A tryptophan on a β-strand marks the binding site on the target, a PaaI family thioesterase from Peribacillus tepidiphilus. Around it lie helices, further strands and a loop bearing leucine and proline. The binder was a nanobody, numbered sequentially along its chain rather than by an antibody scheme. Nothing here was measured: every structure and effect is a prediction.

Target sequence: MQKASLQEIQDLLINLPNEDIEIIQNVVKKLVLNKDNKNTYIHKILGLEKEWRNDTLIMRMPITPLSHNTLGAVHGGIIATLLDTTMGTHANSSILPEQATVTVDLQIRYLKVANGKELTCKSRIIQKGKNIVVTEGKVLKEDGKVCAIATGSFFIIPKK

Starting nanobody: QVQLQESGGGLVQAGGSLRLSCAASGSIFGIVSMGWYRQAPGKEREFVATITINRFTIYADSVKGRFTISRDNAKNTVYLQMNSLKPEDTAVYYCAVKRLEGVDPASGKVYWGQGTQVTVSS

Here is the predicted structure of the unmutated complex.
């Protein structure tokens, strides 16, 4: 870690408005909270947490201003990230330990404005083939309304 | 950390049966598959069978129809029923468990048991 980089960060922060500082604080908190796990940075910053209920994978994402689009709802690209992570992780649970999955396609239909405090993504495996896993996913608000649905294909590759 | 305890190995005549068990303990939340690999003397470790959290079963071609994998979720235990055993099945059998350490698919880590010897006499 470079000490000069910390001073540069401080200098940049001095002139930012409070709203930007609050976003930055949340990002820093997420990185600190998740410093010991192997999540990617985007998954750490989004605050993703997983839960298995039998054979359903559930992924929860808090809604923060970082994820907003220009209309104040969750950005469609962030919803896609939530879907891809949930569906891809579920696909990875259906293959051999020495294998991995990569996304081949992800088709999303955005149905309702995604707002509130938290989104929940649920994934189901539609078909497990020899080389491809097909899944479906949906994103729900806290009140159970569906904001988006998706299908996706994940190619099975060797790990390494 | 996940700790694995294997049991059920031993010596058996060709055509006989054995049942292997592997109990997982410790940080068991996040386990997405449990399975078995084997290594014969002078050979590389090879896949035998796995069962996923979604209850998909996958078998190596060499054991299909003879071996059956099953899982008791309440006990976090995987079983391998080995029937119609052949001398070629002689190996050390290793329990393998994959746990997702985070939310990312790449966060999967494989934990290995110490191994249990299976010897099939002709």
């Amino acid at each position: 870690m470079q000490k000069a980089s910390l001073q540069e960060i401080q200098d940049l922060l001095i002139n930012l408005p409070n709203e930007d500082i609050e976003i930055i604080q949340n990002v820093v908190k997420k990185l600190v909270l998740n410093k010991d796990n192997k999540n990617t940075y985007i998954h750490k910053i989004l605050g993703l947490e997983k839960e298995w209920r039998n054979d359903t994978l559930i992924m929860r994402m808090p809604i923060t201003p970082l994820s907003h689009n220009t209309l104040g709802a969750v950005h469609g690209g962030i919803i896609a990230t939530l879907l891809d992570t949930t569906m891809g992780t579920h696909a990875n649970s259906s293959i051999l330990p020495e294998q991995a999955t990569v996304t081949v396609d992800l088709q999303i239909r955005y149905l309702k404005v995604a707002n509130g405090k938290e989104l929940t993504c649920k994934s189901r495996i539609i078909q497990k083939g020899k080389n491809i896993v097909v899944t479906e996913g949906k994103v729900l608000k806290e009140d159970g309304k569906v904001c988006a649905i998706a299908t996706g294909s994940f190619f099975i590759i060797p790990k390494k | 950390q996940v700790q694995l305890q294997e049991s059920g190995g031993g010596l058996v005549q060709a055509g006989g049966s054995l049942r292997l068990s592997c109990a997982a303990s410790g940080s068991i939340f996040g386990i997405v598959s449990m399975g078995w690999y084997r290594q014969a003397p002078g050979k590389e470790r090879e896949f035998v069978a796995t069962i996923t959290i979604n209850r998909f079963t996958i078998y190596a071609d060499s054991v299909k129809g003879r071996f059956t994998i099953s899982r008791d979720n309440a006990k976090n235990t995987v079983y391998l029923q080995m029937n119609s055993l052949k001398p070629e099945d002689t190996a050390v059998y290793y329990c393998a468990v994959k746990r997702l350490e985070g939310v990312d698919p790449a966060s999967g880590k494989v934990y290995w048991g110490q191994g249990t010897q299976v010897t099939v006499s002709s």

Each candidate was made from the working design, the best so far, and compared with it. Target residues are labelled as such; all others belong to the nanobody.

## Candidate 1

Ile53Leu and Asn54Gly altered CDR2, and Val103Thr altered CDR3. Ile53 had rested on target Trp52, Asn54 had hydrogen-bonded to target Asp55 and His90, and Val103 had nestled among target residues including His43, Leu48 and Met59. Predicted affinity was seemingly lower than the working design's. No reliable pose emerged, although glycine necessarily gave up the asparagine's side-chain bonding.

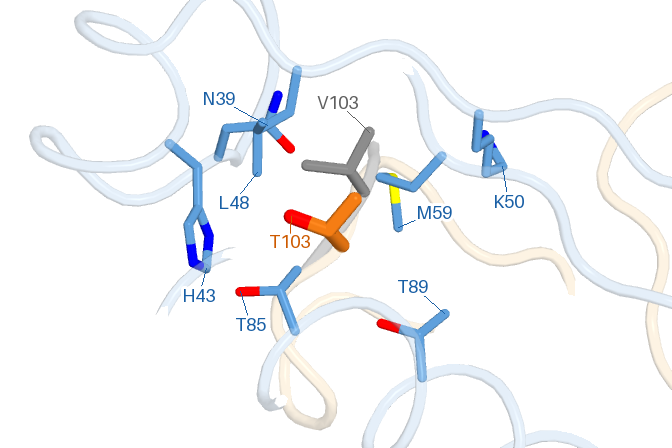
Val103Thr overlaid on the earlier pose near target His43, Leu48 and Met59, with the old side chain gray, the new orange and target residues blue. These views use one predicted model apiece and draw its polar contacts as dashes; only those that persist from model to model count as bonds in the text.

## Candidate 2

Gly102Asn, Val103Pro and Ser107Asp all fell in CDR3. The backbone of Gly102 had bonded to target Lys50 and that of Val103 to target Asn39 and Thr89, while Ser107 grazed target Lys38. According to the model, these mutations would probably compromise binding. The binder's placement was uncertain; proline, lacking an amide hydrogen, may have disturbed the backbone bonding.

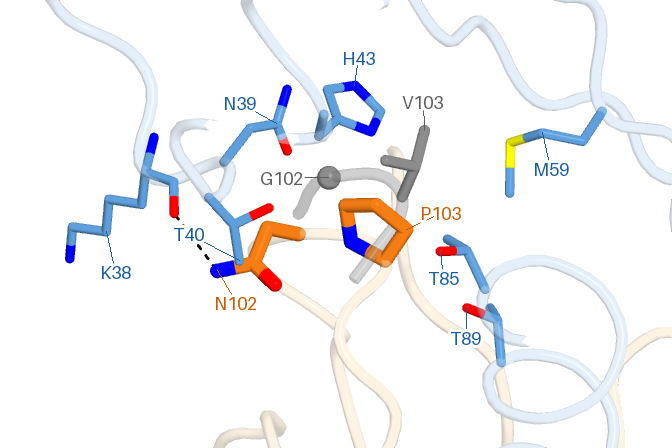
Val103Pro and Gly102Asn near target Asn39, His43 and Thr89.

## Candidate 3

Thr52Gln, Asn54Gln and Leu100Trp enlarged residues that had contacted target Ser94, target Asp55 and His90, and target Lys50, respectively. In the predictions, the combination appeared to weaken binding. No dependable complex resulted, so crowding was only a possible explanation.

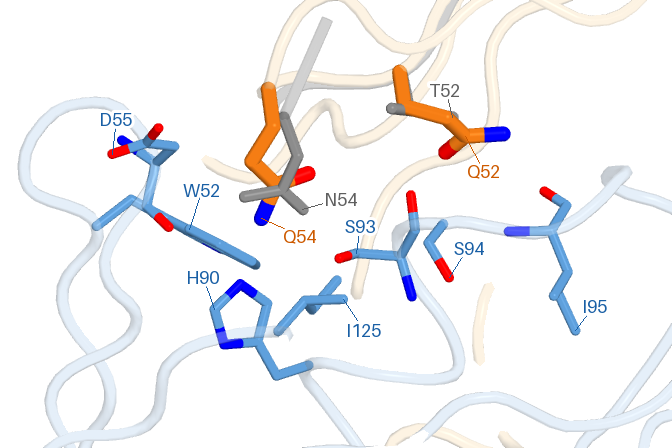
Asn54Gln and Thr52Gln on the earlier pose, near target Asp55, His90 and Ser94.

## Candidate 4

Asn54Ile replaced the partner of target Asp55 and His90, Ile58Leu reshaped a contact with target Leu96, and Gly102Pro altered the backbone bonded to target Lys50. Computed affinity seemed to fall. The pose was unresolved, but isoleucine's side chain cannot hydrogen-bond and proline restricts a loop far more than glycine, so either may have contributed.

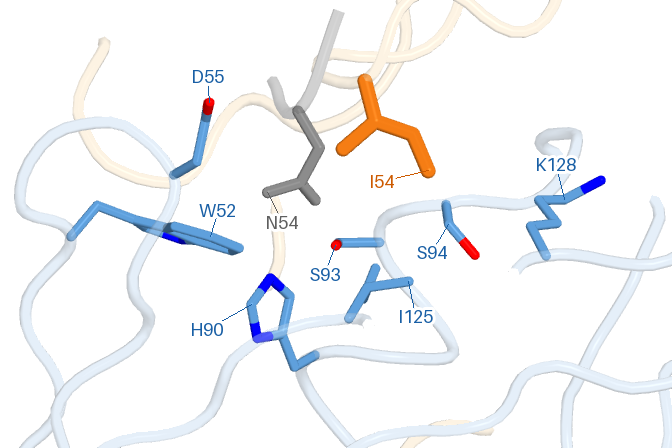
Asn54Ile near target Trp52, Asp55 and His90.

## Candidate 5

Ser33Lys changed a CDR1 residue that had brushed target Pro97, and Glu101Tyr a CDR3 residue with no steady partner. With both mutations, modelled binding would probably suffer. No trustworthy pose was obtained, and the sparse original contacts did not explain the loss.

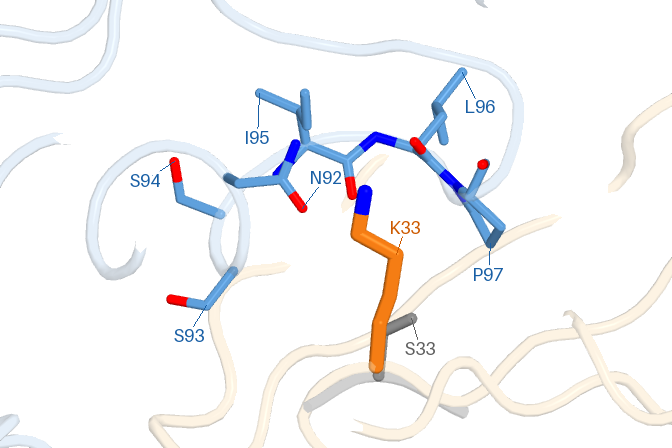
Ser33Lys on the earlier pose, near target Leu96 and Pro97.

## Candidate 6

Ser33Ala, Phe56Pro and Lys98Arg came together. Ser33 had skimmed target Pro97, Phe56 had covered target Ser94, Ile125 and Lys128, and Lys98 had bonded to target Asn92 while lying against target Pro97. The set appeared to impair predicted binding. The binder could not be placed with confidence; losing the broad aromatic ring was one plausible cause.

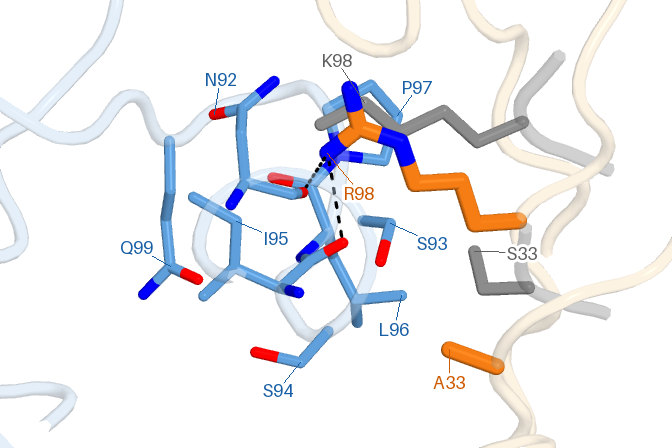
Lys98Arg and Ser33Ala near target Asn92 and Pro97.

## Candidate 7

Ile53Leu changed the branching of the side chain on target Trp52, and Glu101Ala removed a charge that had no regular partner. The variant's expected affinity was seemingly lower. Its pose was indeterminate. Both candidates with Leu53 had now lost, but neither tested it alone.

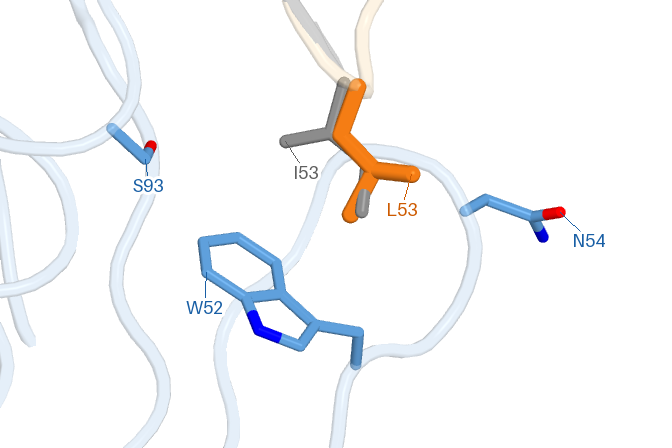
Ile53Leu beside target Trp52, Asn54 and Ser93.

## Candidate 8

Val103Ala shortened the side chain lodged among target His43, Leu48 and Met59. Gly108Ser and Val110Ser changed residues at the fringes of target Lys159 and Pro97, respectively. These mutations would probably reduce binding, the model indicated. No firm pose was found, though alanine may have underfilled the space valine had occupied.

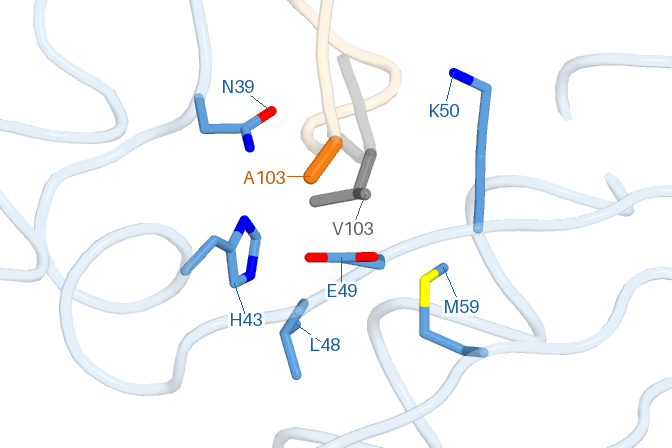
Val103Ala on the earlier pose, near target His43, Leu48 and Met59.

## Candidate 9

Thr50Ile, Phe56Met and Gly108Leu installed flexible or branched hydrophobic side chains. Thr50 had leaned on target Leu96, Phe56 on target Ser94, Ile125 and Lys128, and Gly108 had scarcely reached target Lys159. Computed binding appeared to decline. With no credible pose the cause remained open, although methionine, like proline earlier, lacked phenylalanine's flat face.

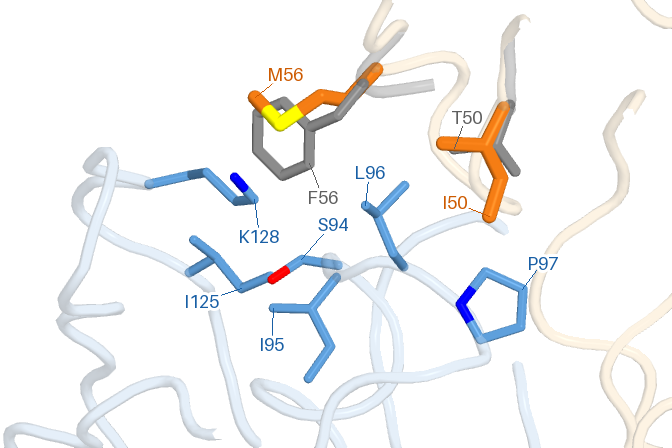
Phe56Met and Thr50Ile on the earlier pose, near target Leu96, Ile125 and Lys128.

## Candidate 10

Ile53Arg, Lys98Arg and Val103Thr changed, in turn, the residue on target Trp52, the partner of target Asn92 and Pro97, and the valine among target His43, Leu48 and Met59. Predicted affinity was seemingly higher, and this became the working design.

Arg53 still lay on target Trp52, a pairing that can suit a cation and an aromatic ring. Arg98 added a bond to the backbone of target Asn92. Thr103 kept much of valine's packing and added hydrogen bonds to target Asn39 and His43, suggesting that a similar shape with a hydroxyl fitted this partly polar pocket. Leu100 lost its packing on target Lys50, and Asp104 its bond to target His43. Arg98 and Thr103 had each appeared in a losing candidate, so the credit belonged to the combination.

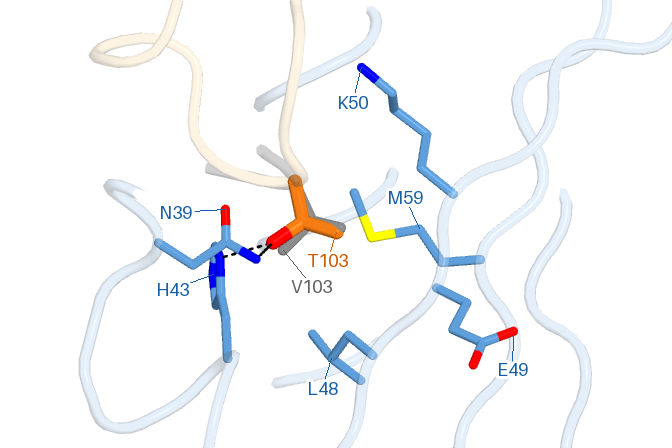
Val103Thr among target Asn39, His43, Leu48 and Met59.

## Candidate 11

Asn54Glu, Leu100Ile and Pro105Val were combined. Asn54 had bonded to target Asp55 and His90, the Leu100 backbone to target Lys50, and Pro105 had sat against target Thr89 and Asn92. Modelled binding would probably be about unchanged, and the working design stayed.

Glu54 kept the bond to target His90 but not to target Asp55. Ile100 met target Ser93, Val105 made a backbone bond to target Asn92, and Arg98 bonded to the backbone of target Ile95. Thr103 lost contacts with target His43, Met59 and Thr89, so gains and losses may have cancelled.

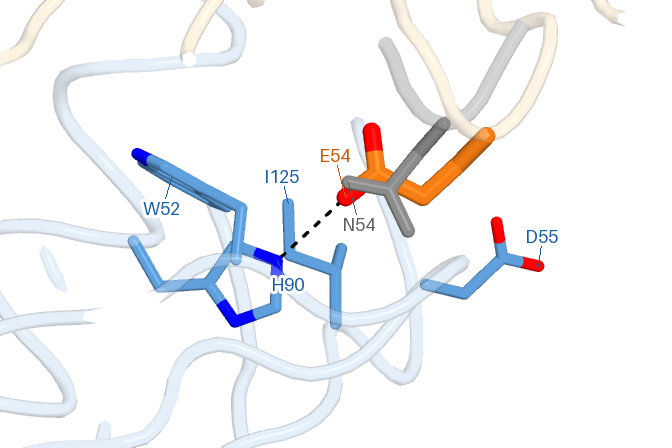
Asn54Glu near target Asp55 and His90.

## Candidate 12

Asp104Lys reversed a charge beside target His43, and Pro105Gln replaced the ring resting on target Thr89 and Asn92. The pair appeared to compromise predicted binding. Lys104 formed a salt bridge with target Asp84, while Gln105 only skirted target Asn92 and Thr101. Thr103 gained packing on target Thr85 but lost contacts with target Asn39, Leu48 and Glu49, a rearrangement that perhaps outweighed the new charge pair.

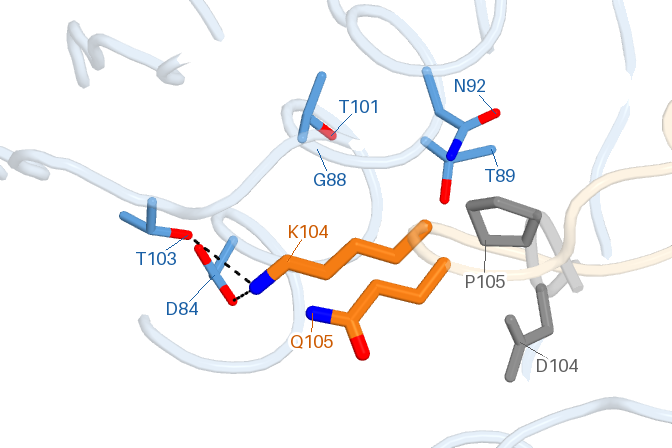
Asp104Lys and Pro105Gln near target Asp84, Thr89 and Asn92, with the old binder overlaid on the new pose.

## Candidate 13

Val32Tyr enlarged a CDR1 residue lying against target Trp52 and Ser93, Thr52Gly removed the side chain on target Ser94, and Leu100Lys added charge where the backbone bonded to target Lys50. Computed affinity was seemingly far lower. No convincing pose remained; crowding, lost packing and repulsion between the lysines were all possible causes.

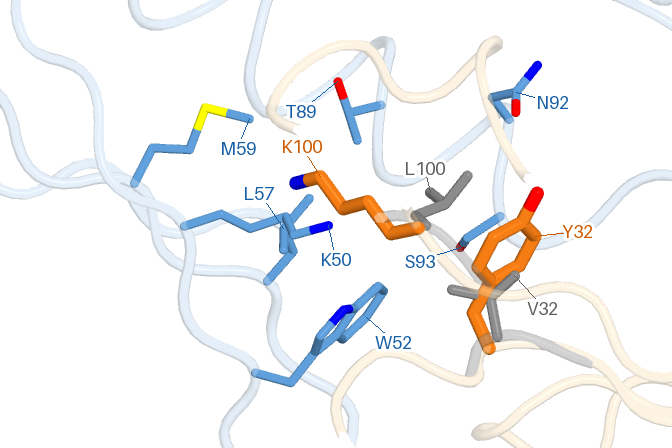
Val32Tyr and Leu100Lys on the earlier pose, near target Lys50, Trp52 and Ser93.

## Candidate 14

Ile58Ser, Leu100Ile and Asp104Arg changed residues that had touched target Leu96, Lys50 and His43, respectively. The model suggested that binding would probably be severely compromised. It gave no settled pose. Since Ile100 had been tolerated in candidate 11, suspicion fell on the lost hydrophobic contact at 58 or, again, a positive charge at 104.

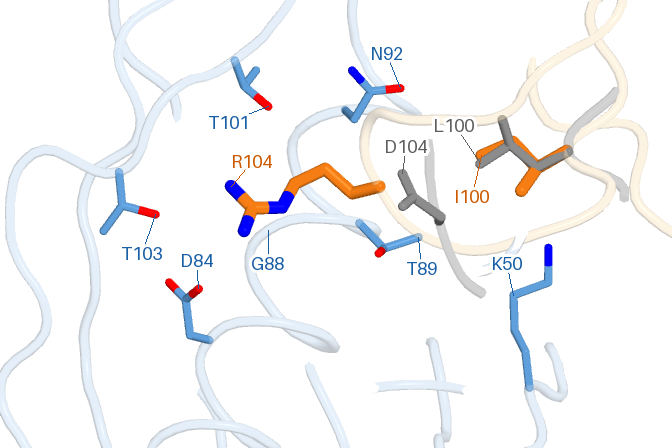
Asp104Arg and Leu100Ile on the earlier pose, near target Lys50, Asp84 and Thr89.

## Candidate 15

Phe29Asp altered a CDR1 residue in marginal contact with target Lys50, and Ala106Asp a CDR3 residue without a steady partner. Together they appeared to boost predicted binding, and both were carried forward.

Asp29 merely grazed target Trp52, and Asp106 still had no lasting contact. Asp104 gained bonds to target Asn39 and Thr40, while Thr103 stopped packing on target His43. The benefit may have been indirect, through loop shape or attraction to the site's lysines.

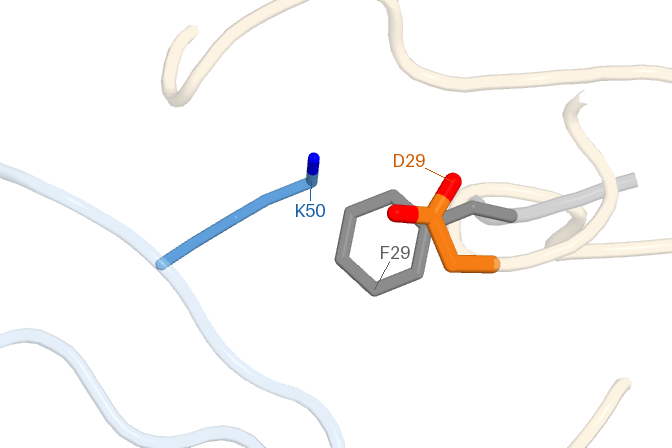
Phe29Asp near target Lys50.

## Candidate 16

Asn54Glu, Pro105Val and Val110Asp replaced the partner of target Asp55 and His90, the proline on target Thr89 and Asn92, and a valine now resting on target Pro97. Expected affinity was seemingly much lower.

Glu54 again lost the bond to target Asp55, Val105 met target Asn39, His43 and Thr89, and Asp110 stayed against target Pro97. Arg98 lost a bond to target Asn92 and lay near the like-charged target Lys159. The first two mutations had been tolerated in candidate 11, which pointed to a carboxylate ill suited to the nonpolar proline, although the backgrounds differed.

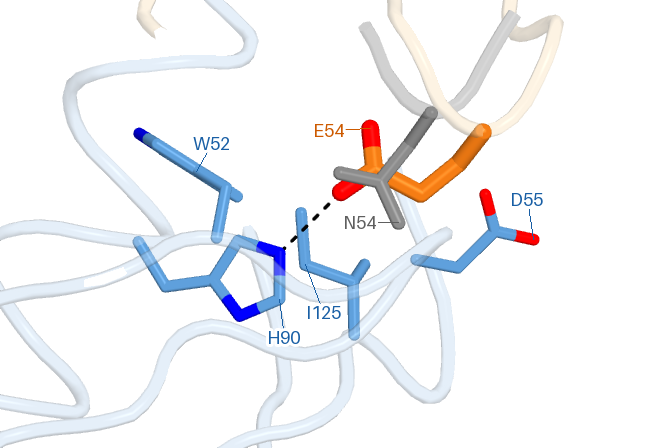
Asn54Glu beside target Trp52, Asp55 and His90.

## Candidate 17

Thr103Ser removed a methyl group from the residue packed against target Leu48, Glu49, Lys50 and Met59, and Asp106Lys reversed a charge with no steady partner. With these mutations, computed binding would probably weaken.

Ser103 bonded to target His43 and the backbone of target Leu48 but lost the packing, and Lys106 only brushed target Asn92. Asp104 lost contacts with target Asn39, Thr40 and His43. A hydroxyl without the methyl may not have sufficed, though the charge reversal could also have mattered.

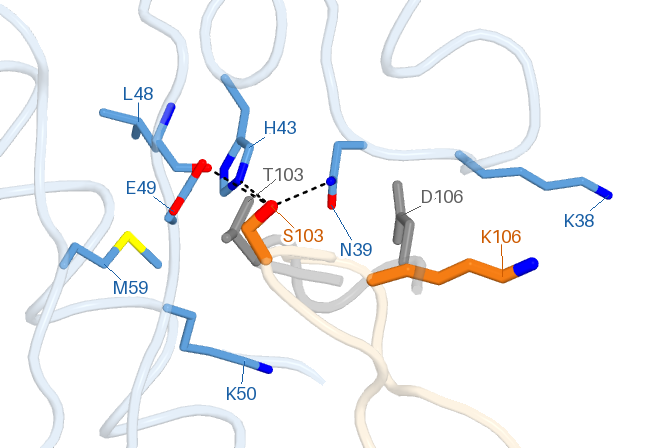
Thr103Ser and Asp106Lys near target Lys38, His43, Leu48 and Met59.

## Candidate 18

Arg55Pro removed a CDR2 salt bridge to target Asp55. Leu100Ile changed a residue bonded through its backbone to target Lys50, and Pro105Gln replaced the contact with target Thr89 and Asn92. The three appeared to strengthen predicted binding and were kept.

Pro55 had no steady partner, but Ile100 packed on target Trp52 and Ser93, and Gln105 bonded to the backbone of target Thr101. Asn54 traded its bonds with target Asp55 and His90 for a backbone pairing with target Asn54. Arg98 bonded to the backbone of target Ile95, while Thr103 lost its bond to target His43. Ile100 and Gln105 had each featured in a losing candidate, so their value may have depended on their companions, perhaps on proline reshaping CDR2.

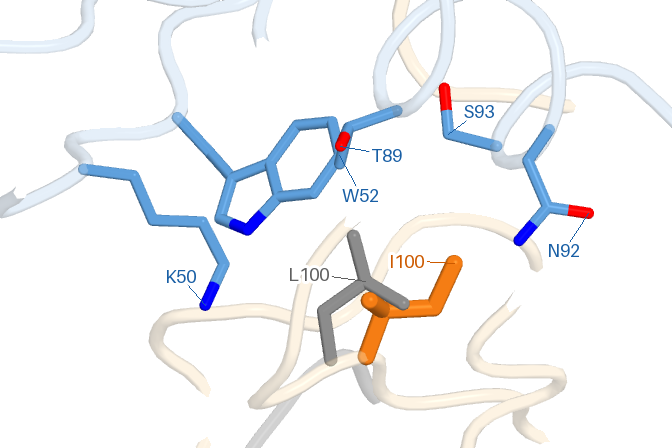
Leu100Ile near target Lys50, Trp52 and Ser93.

## What the predictions favored

Candidate 18 was the best design overall, with a confidently modelled interface and far better predicted binding than the start. It carried Phe29Asp, Ile53Arg, Arg55Pro, Lys98Arg, Leu100Ile, Val103Thr, Pro105Gln and Ala106Asp.

Final nanobody: QVQLQESGGGLVQAGGSLRLSCAASGSIDGIVSMGWYRQAPGKEREFVATITRNPFTIYADSVKGRFTISRDNAKNTVYLQMNSLKPEDTAVYYCAVRRIEGTDQDSGKVYWGQGTQVTVSS

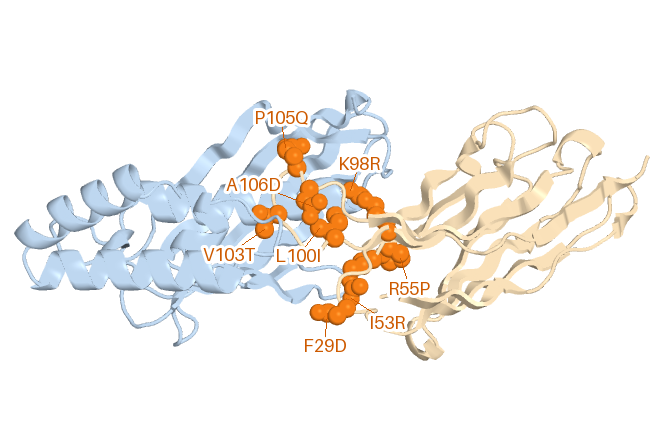
The whole final complex, with the target pale blue, the binder pale orange and side chains that differ from the start as orange spheres.

No mutation was tested alone, so these preferences are inferences. The predictions favored surrounding target Trp52 with compact hydrophobic residues, Val32 and Ile100, and the long side chain of Arg53. They favored keeping Phe47, Thr50 and Ile58 on target Leu96, nonpolar Val110 on target Pro97, and aromatic Phe56 on target Ile125 and Lys128. Framework Tyr37 supplied a hydrogen bond to target Glu98.

In CDR3, they favored Arg98 and Gln105 as hydrogen-bonding partners for the target's backbone, and a small branched residue at 103, finally threonine against target His43 and Thr85. The loop's own backbone bonded to target Lys50, Thr89 and Asn92, with glycine retained at 102.

The predictions argued against shrinking position 103, placing proline at 102 or 103, removing the ring at 56, and putting polar residues at 58 or 110. They also disfavored candidates with a positive charge at 104 or 106, even though Asp104 ended up near the like-charged target Asp84. A salt bridge was no guarantee of stronger predicted binding: one candidate gained one and lost ground, while the best design gave one up.